# Interface edits in a minibinder against a DUF7000 domain-containing protein

Target sequence: MGSFADSMKIYQAQLQRGHIQEAYQGLMAYFRDLRAHFKQAYQEVSVSSSIYYGYMDMTYFALVPPSLQRRKLKIAIVFVHELFRFEVWLSGANRDVQTKTWRWLKESGWQKYSLASNPSAVDYVIDHVLVEAPDFRDLDALTEQIESGTLAFIREVESFFAVERGYNQSSEQS

Starting binder sequence: NRRLDASENEFLQRGYDYGGGMYGADMDSPEYKAFHAAADRVDDLYEKAKRNGTRADELAYYRAVAAVYERYIDQ

Co-folded model of the target and the binder:
């Protein structure tokens, strides 16, 4: 009996209690509501038409303020399942933009939030913890924490790009 | 209501697959923008059906979902 067989027995026992199913269904519903909230409240922001629900890795959706769309960048609001916390990410629309943006941020002295150590190994150039220990008993308060942190994150990123003037779409050989 | 929510979960997931995941979609392309607008209408119909609970609103939602699948996803 290998460790897989032992893990499957544990999984079976948890499934028989029903709590994992209820938690995942609740998480999916919460993410639908969270996405709908951003879509309704911030009509100038392009909120993705989709949610990645995940395979116990992460659950996320994307949103793109106009200033970041021009730079082919996007924001992801992410629940990282193993770490059991909400994060916000700055990511490129593609790997090339992500690497170039990472290099520019590093060379320009970005220090506001964590810069990825290897942008080719992760799905972001900048990440930030929004809620370290989420309390799902009060979803309105949780959404306020996520929203407030996300807006602050976007503000810092946009401000840095505006002040530095060094990064724009024309330098990407459009 | 549970059927409605399951349909919306599937719609949102299939939209992610259509978009090619984290790095797939050209967000400036006319086809993606058209899909995005159509998907926004589906979302509005979902919220209306969820809020009102009427058969007519549910049918409008399901018809909009089918149209998006036919136009963009089931190619």
């Amino acid at each position: 009996m290998g460790s897989f067989a032992d893990s499957m027995k544990i999984y079976q026992a948890q499934l028989q209690r029903g709590h994992i199913q209820e938690a995942y269904q609740g998480l999916m519903a919460y993410f639908r509501d969270l996405r709908a909230h951003f879509k309704q409240a911030y009509q100038e922001v392009s909120v993705s038409s989709s949610i990645y629900y995940g395979y116990m890795d992460m659950t996320y959706f994307a949103l793109v303020p106009p200033s970041l769309q021009r730079r082919k960048l996007k924001i992801a609001i992410v629940f990282v399942h193993e770490l059991f916390r909400f994060e916000v990410w700055l990511s490129g629309a593609n790997r090339d933009v992500q690497t170039k943006t990472w290099r520019w941020l590093k060379e320009s002295g970005w220090q506001k939030y964590s810069l990825a150590s290897n942008p080719s190994a992760v799905d972001y150039v900048i990440d930030h913890v929004l809620v370290e220990a989420p309390d799902f008993r009060d979803l309105d308060a949780l959404t306020e924490q996520i929203e407030s942190g996300t807006l602050a994150f976007i503000r810092e990123v946009e401000s840095f790009f505006a002040v530095e003037r060094g990064y724009n779409q024309s330098s990407e050989q459009s | 209501n549970r059927r409605l929510d399951a349909s919306e979960n599937e719609f949102l997931q299939r939209g992610y697959d259509y978009g090619g995941g984290m790095y797939g979609a050209d967000m400036d392309s006319p086809e993606y923008k058209a899909f995005h607008a159509a998907a926004d209408r589906v979302d509005d119909l979902y919220e209306k059906a969820k809020r009102n609970g009427t058969r007519a609103d549910e049918l409008a939602y399901y018809r909009a979902v089918a149209a998006v699948y036919e136009r963009y996803i089931d190619q």

The site on the DUF7000 domain-containing protein included a charged helical face (Arg32, Asp33, Arg35, Lys39), a loop running through Ser49, Ile51 and Tyr53, and the strand residues Tyr60 and Lys74. The 75-residue binder met it with helices 1 and 2 and the loop between them. All structures and changes in binding were predicted by computation, and none was confirmed by measurement.

Each variant was made from the running best, initially the starting design, and compared with it. Residues below belong to the binder unless assigned to the target.

## Asn9→Asp + Met22→Asn

Swapped into the running best, Asn9→Asp + Met22→Asn was predicted to impair binding severely. In helix 1, Asn9 had hydrogen-bonded to target Arg32 and Tyr53, while Met22 had rested against target Tyr60, Lys74 and Trp89. The variant could not be placed reliably. A short, polar asparagine may have been a poor replacement for methionine among aromatic rings, but the two effects were not separated. Neither edit was kept.

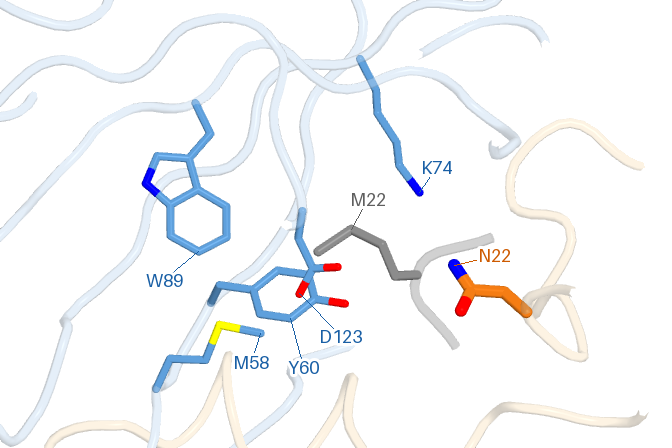
Met22→Asn laid onto the earlier pose near target Tyr60, Lys74 and Trp89, with the old side chain gray, the new one orange and target residues blue. Throughout, dashed lines are the polar contacts of just the one model drawn; only those that persist from model to model count as bonds in the text.

## Asn9→Ala + Asp43→Ser

The computed binding outcome for Asn9→Ala + Asp43→Ser was a loss. Asp43, in helix 2, had formed salt bridges with target Arg35 and Lys39. Serine lacks that charge, and alanine lacks the hydrogen-bonding amide of Asn9. Either removal could have been costly, although no dependable pose emerged to show the new contacts. The pair was dropped.

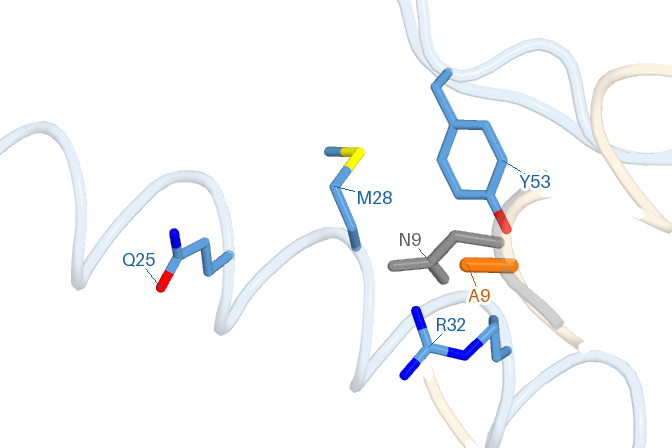
Asn9→Ala beside target Met28, Arg32 and Tyr53.

## Glu8→Ala + Tyr23→Glu

Glu8→Ala + Tyr23→Glu was expected to leave affinity essentially intact. In helix 1, Ala8 only grazed target Arg32, against which Glu8 had lain. In the loop, Tyr23 had covered a patch around target Asn94 and Arg95, with hydrogen bonds to target Gln98 and Asp123. Glu23 instead formed a salt bridge with target Arg95, which may have offset the losses. The starting design remained the running best.

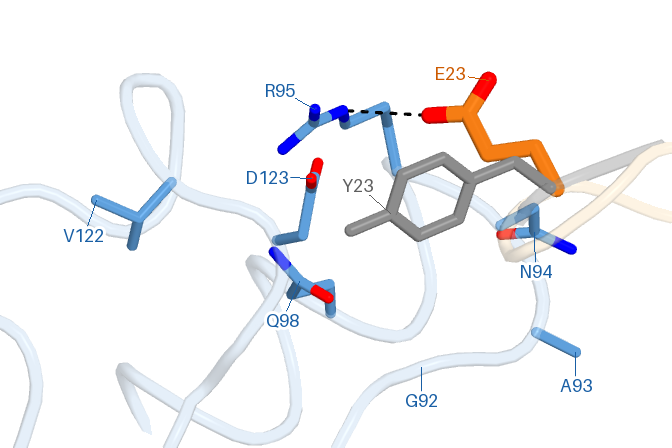
Tyr23→Glu with target Asn94, Arg95, Gln98 and Asp123.

## Tyr23→Ile

What Tyr23→Ile produced in the starting design was weaker predicted binding, and it was set aside. Isoleucine could supply neither the side-chain hydrogen bonds of tyrosine nor the salt bridge of glutamate. In this background nothing apparently made up for them, though the binding pose was uncertain.

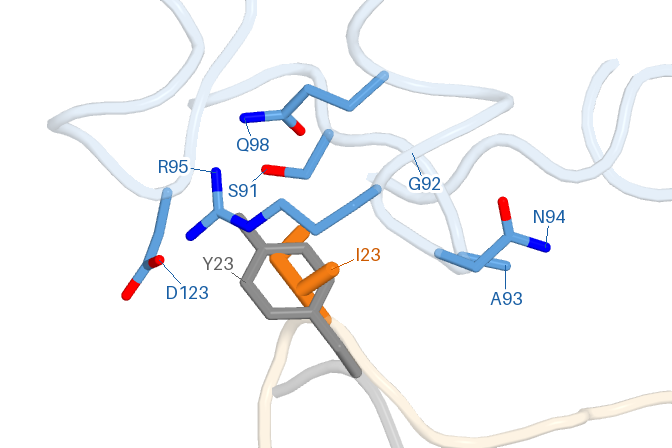
Tyr23→Ile near target Gly92, Arg95, Gln98 and Asp123.

## Tyr16→Arg + Asp44→Glu

For the Tyr16→Arg + Asp44→Glu variant, modelled binding strength shrank sharply. Tyr16, in helix 1, had nestled against target Ile51, Tyr52 and Tyr60 and hydrogen-bonded to the last, whereas Asp44, in helix 2, had merely brushed target Lys39. Placing a charge in the aromatic cluster seemed the likelier cause, but the edits were not isolated and no reliable complex was obtained. Both were discarded.

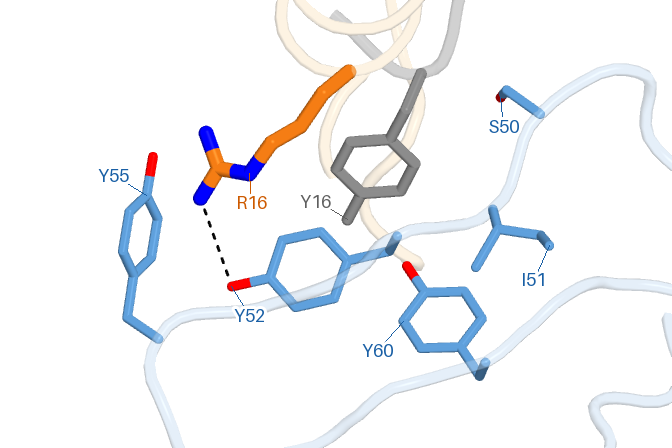
Tyr16→Arg among target Ile51, Tyr52 and Tyr60.

## Gly19→Glu + His36→Lys

Introduced into the running best, Gly19→Glu + His36→Lys boosted predicted binding. Gly19, in helix 1, had made no consistent contact. Glu19 reached target Ser48 and Ser49, hydrogen-bonding to the backbone of target Ser49 and Ser50 and to the latter's side chain. In helix 2, His36 had bonded to target Ser49, while Lys36 bonded to the backbone of target Val47.

A carboxylate suits backbone amides and serine hydroxyls, and a lysine amine suits a carbonyl, so either edit may have improved the hold on the target loop. Met27 also gained contact with target Gln69, while Tyr23 gained target Ala93 and loosened from target Asp123. This variant became the running best.

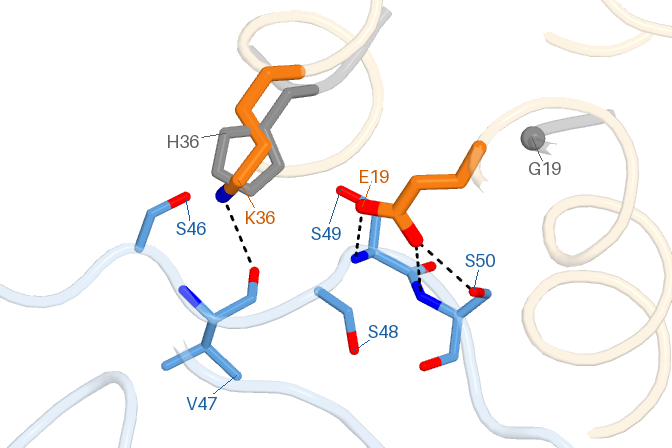
Gly19→Glu + His36→Lys along target Ser46 to Ser50.

## Asp5→Glu + Asp40→Asn

Against the new running best, the predicted outcome for Asp5→Glu + Asp40→Asn was a loss in binding. Glu5, in helix 1, preserved the salt bridge to target Arg32. In helix 2, the salt bridge from Asp40 to target Lys39 became a hydrogen bond from neutral Asn40. Removing a negative charge opposite this basic face was a plausible cause, and the pair was not retained.

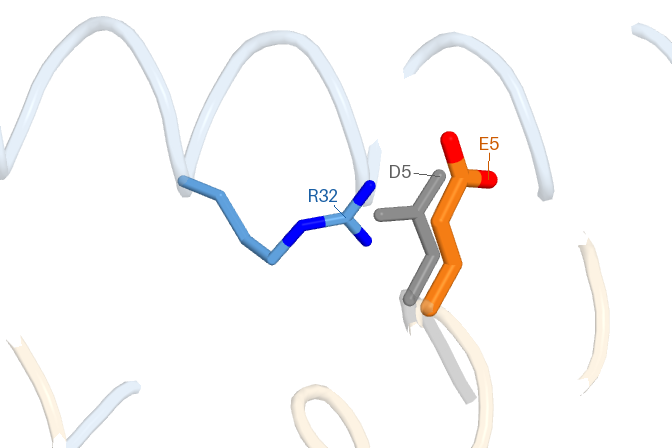
Asp5→Glu beside target Arg32.

## Asn9→Asp + Gly15→Thr

Asn9→Asp + Gly15→Thr, both in helix 1, was expected to raise affinity. Asp9 kept the contact with target Met28 and the hydrogen bond to target Tyr53, and turned the hydrogen bond with target Arg32 into a salt bridge. Gly15 had scarcely reached target Ser50, whereas Thr15 hydrogen-bonded to the backbone of target Ser49.

Charge pairing and the added hydroxyl could each have helped, and both edits were carried forward. The result also cast suspicion on Met22→Asn for the first variant's loss, although the backgrounds differed.

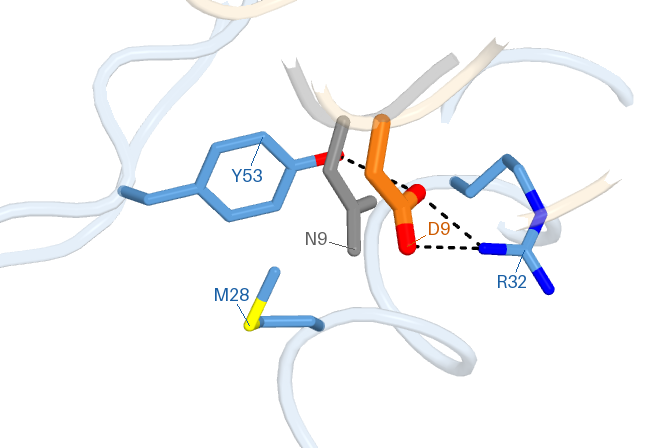
Asn9→Asp with target Met28, Arg32 and Tyr53.

## Tyr16→His + Tyr23→Phe

Tyr16→His + Tyr23→Phe produced weaker computed binding. His16 still lay against target Ser50, Tyr52 and Tyr60 but no longer hydrogen-bonded to the last. Phe23 retained most of the tyrosine's packing without its bonds to target Gln98 and Asp123. With both rings still in their sites, the missing hydroxyls may have mattered, though their shares could not be assigned. The running best was unchanged.

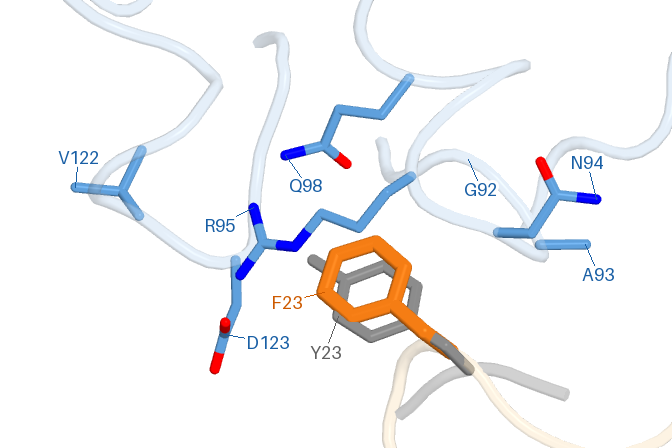
Tyr23→Phe near target Asn94, Arg95, Gln98 and Asp123.

## Asp9→Pro + Tyr23→Ser

For the Asp9→Pro + Tyr23→Ser variant, predicted binding strength fell. Pro9 touched target Arg32 but lost the salt bridge to it, as did nearby Asp5, perhaps because proline distorted helix 1. The hydrogen bond to target Tyr53 also disappeared. Small Ser23 only skimmed target Lys74, Ala93 and Asn94, giving up the broad contact of tyrosine. Either edit could explain the loss, and neither was kept.

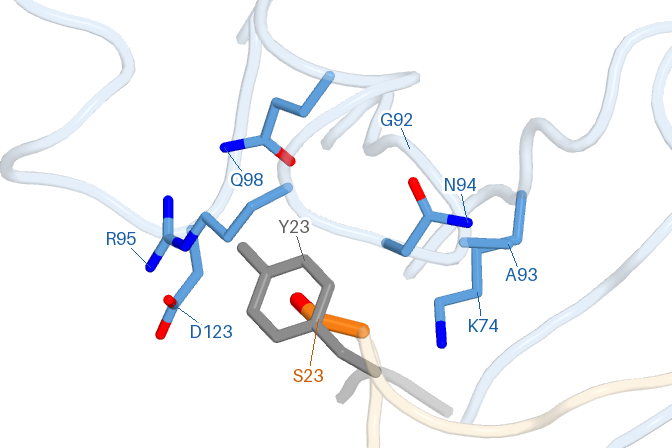
Tyr23→Ser with target Lys74, Ala93, Asn94 and Asp123.

## Leu12→His + Met27→Ser

Swapped into the running best, Leu12→His + Met27→Ser greatly impaired modelled binding. Leu12, in helix 1, had sat against target Arg32, Arg35 and Ile51, sharing a backbone-to-backbone hydrogen bond with the isoleucine. His12 lost that bond and the contact with target Arg32, and bonded to the backbone of target Ser49 as Thr15 ceased to. In the loop, Ser27 gave up the contacts of Met27 with target Val64 and Gln69. Replacing nonpolar packing with polar groups may have hurt at either position. The variant was rejected.

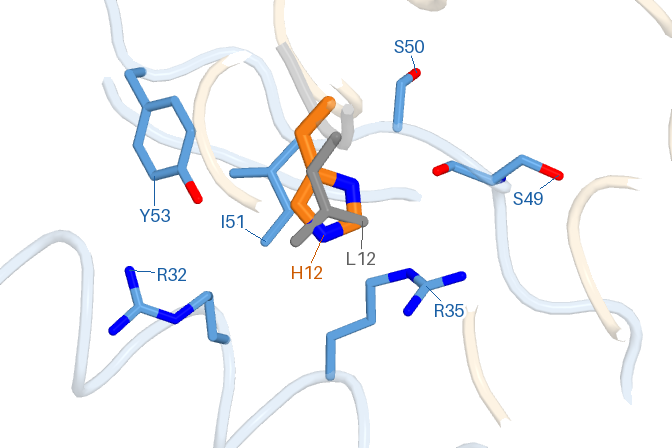
Leu12→His among target Arg32, Arg35, Ser49 and Ile51.

## Glu19→Arg

The predicted binding outcome for Glu19→Arg was a large loss. Glu19 had hydrogen-bonded to both the backbone and the side chains of target Ser49 and Ser50. No trustworthy pose was found with arginine, which is longer and donates hydrogen bonds where glutamate accepts them. This single edit suggested that the target loop needed an acceptor here, and Glu19 stayed.

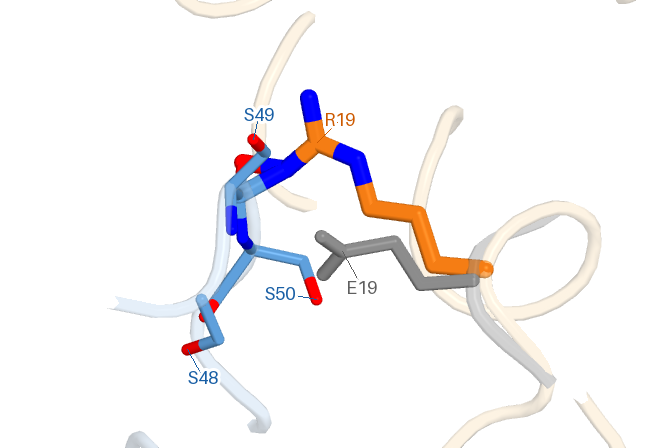
Glu19→Arg beside target Ser48, Ser49 and Ser50.

## Ala25→Arg

Ala25→Arg was expected to leave affinity about the same. Neither residue at this loop position made lasting contact with the target, which probably explained the tolerance. Nearby, Tyr23 traded its hydrogen bond to target Gln98 for one to target Arg95. The edit was not adopted.

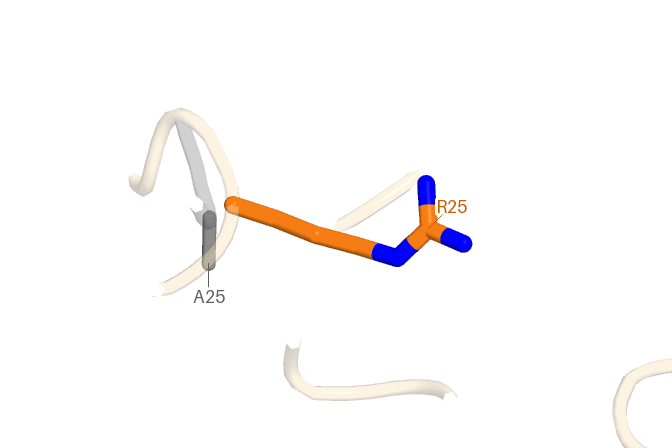
Ala25→Arg, with no target residue close enough to be drawn.

## Asp5→Glu

What Asp5→Glu alone produced was essentially unaltered predicted binding. Both acids formed the salt bridge with target Arg32, whose flexible side chain presumably accommodated the extra length. This pointed toward Asp40→Asn as the costly half of the earlier pair, although the running best had changed since. Asp5 was retained.

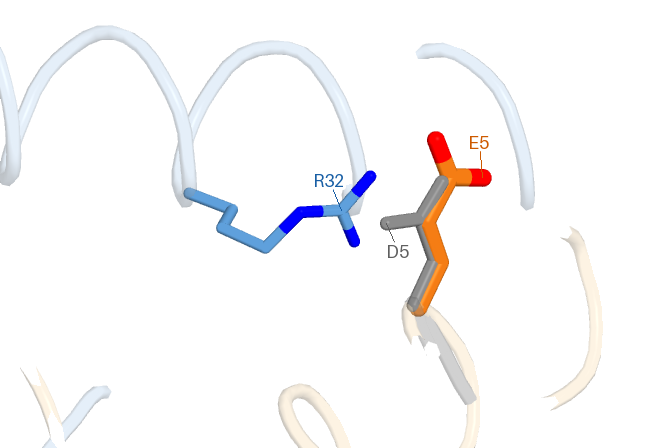
Asp5→Glu next to target Arg32.

## Tyr23→Ile in the updated background

For Tyr23→Ile in the updated running best, computed binding strength grew. Ile23 left the tyrosine's patch around target Arg95 and Asp123 and settled against target Ser48, Ala62 and Lys74, where an alanine methyl and the lysine's hydrocarbon stem plausibly suited a nonpolar branch. Met22 meanwhile lost its packing against target Tyr60 and its backbone hydrogen bonds to target Tyr60 and Lys74.

The same edit had weakened predicted binding in the starting design. The intervening edits at positions 9, 15, 19 and 36 may have anchored the binder well enough for its loop to adopt another arrangement, though the contacts did not establish this. The variant became the running best.

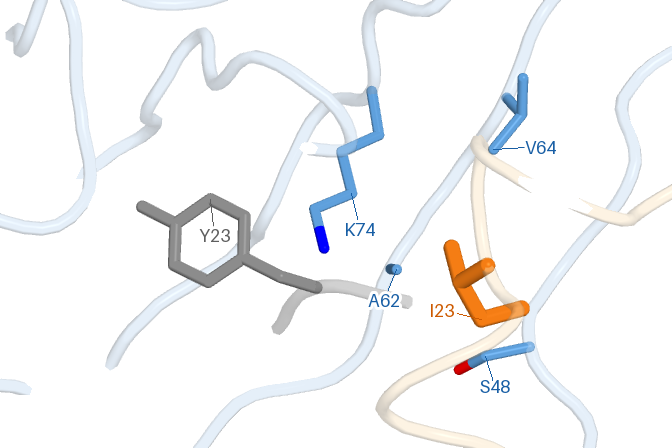
Tyr23→Ile, with the old binder laid onto the new pose, near target Ser48, Ala62, Val64 and Lys74.

## Leu12→Met

Placed in the running best, Leu12→Met was predicted to impair binding heavily. Met12 touched target Arg35, Ser50 and Ile51 but, like His12, lost the contact with target Arg32 and the backbone bond to target Ile51. Hydrophobicity alone thus seemed insufficient, and leucine's branched shape may have let the two backbones meet. Leu12 was kept.

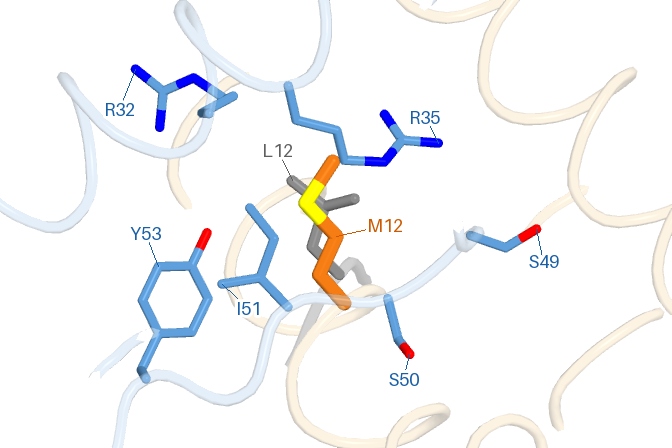
Leu12→Met among target Arg32, Arg35, Ser50 and Ile51.

## Glu8→Gln

The modelled binding outcome for Glu8→Gln was neither a clear gain nor a clear loss. Both side chains leaned against target Arg32 without a salt bridge, so the charge appeared dispensable, consistent with the earlier variant carrying Ala8. The edit was not carried forward.

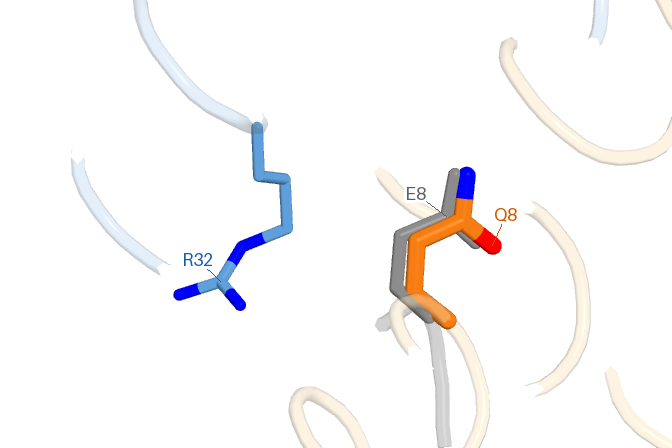
Glu8→Gln beside target Arg32.

## The final design

The overall best carried Asn9→Asp + Gly15→Thr + Gly19→Glu + Tyr23→Ile + His36→Lys. It was predicted to bind far better than the starting design, and its interface was modelled with confidence.

Final binder sequence: NRRLDASEDEFLQRTYDYEGGMIGADMDSPEYKAFKAAADRVDDLYEKAKRNGTRADELAYYRAVAAVYERYIDQ

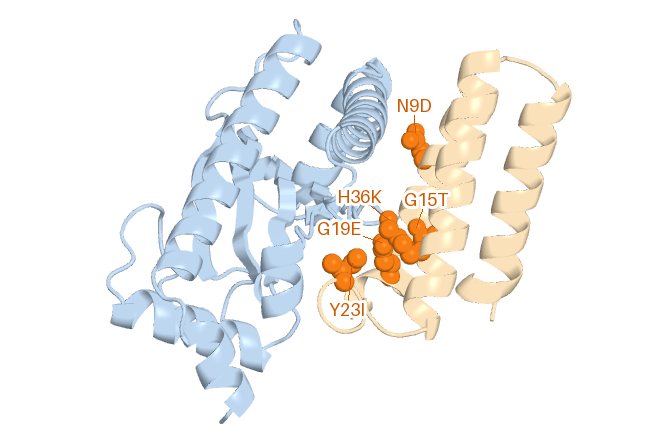
The final complex, with the target pale blue, the binder pale orange and side chains that differ from the start as orange spheres.

## What this target wants from a binder

The predictions favored acidic side chains opposite the target's basic helical face: Asp or Glu at position 5 and Asp9 toward target Arg32, with Asp40 and Asp43 toward the patch formed by target Arg35 and Lys39. Along the target's serine-rich loop they favored partners for its backbone, most clearly Glu19, accompanied by Thr15 and Lys36, which were never tested alone. The favored packing came from Leu12 against target Ile51 and Tyr16 against target Tyr52 and Tyr60. Isoleucine was preferred at position 23 only once the other retained edits were present, while positions 8 and 25 tolerated the changes tried.

The predictions argued most directly against replacing Leu12, even with methionine, and against arginine at position 19. Paired edits further cautioned against proline in helix 1, removing the acids at positions 40 and 43, replacing Tyr16, and exchanging Met22 or Met27 for short polar residues.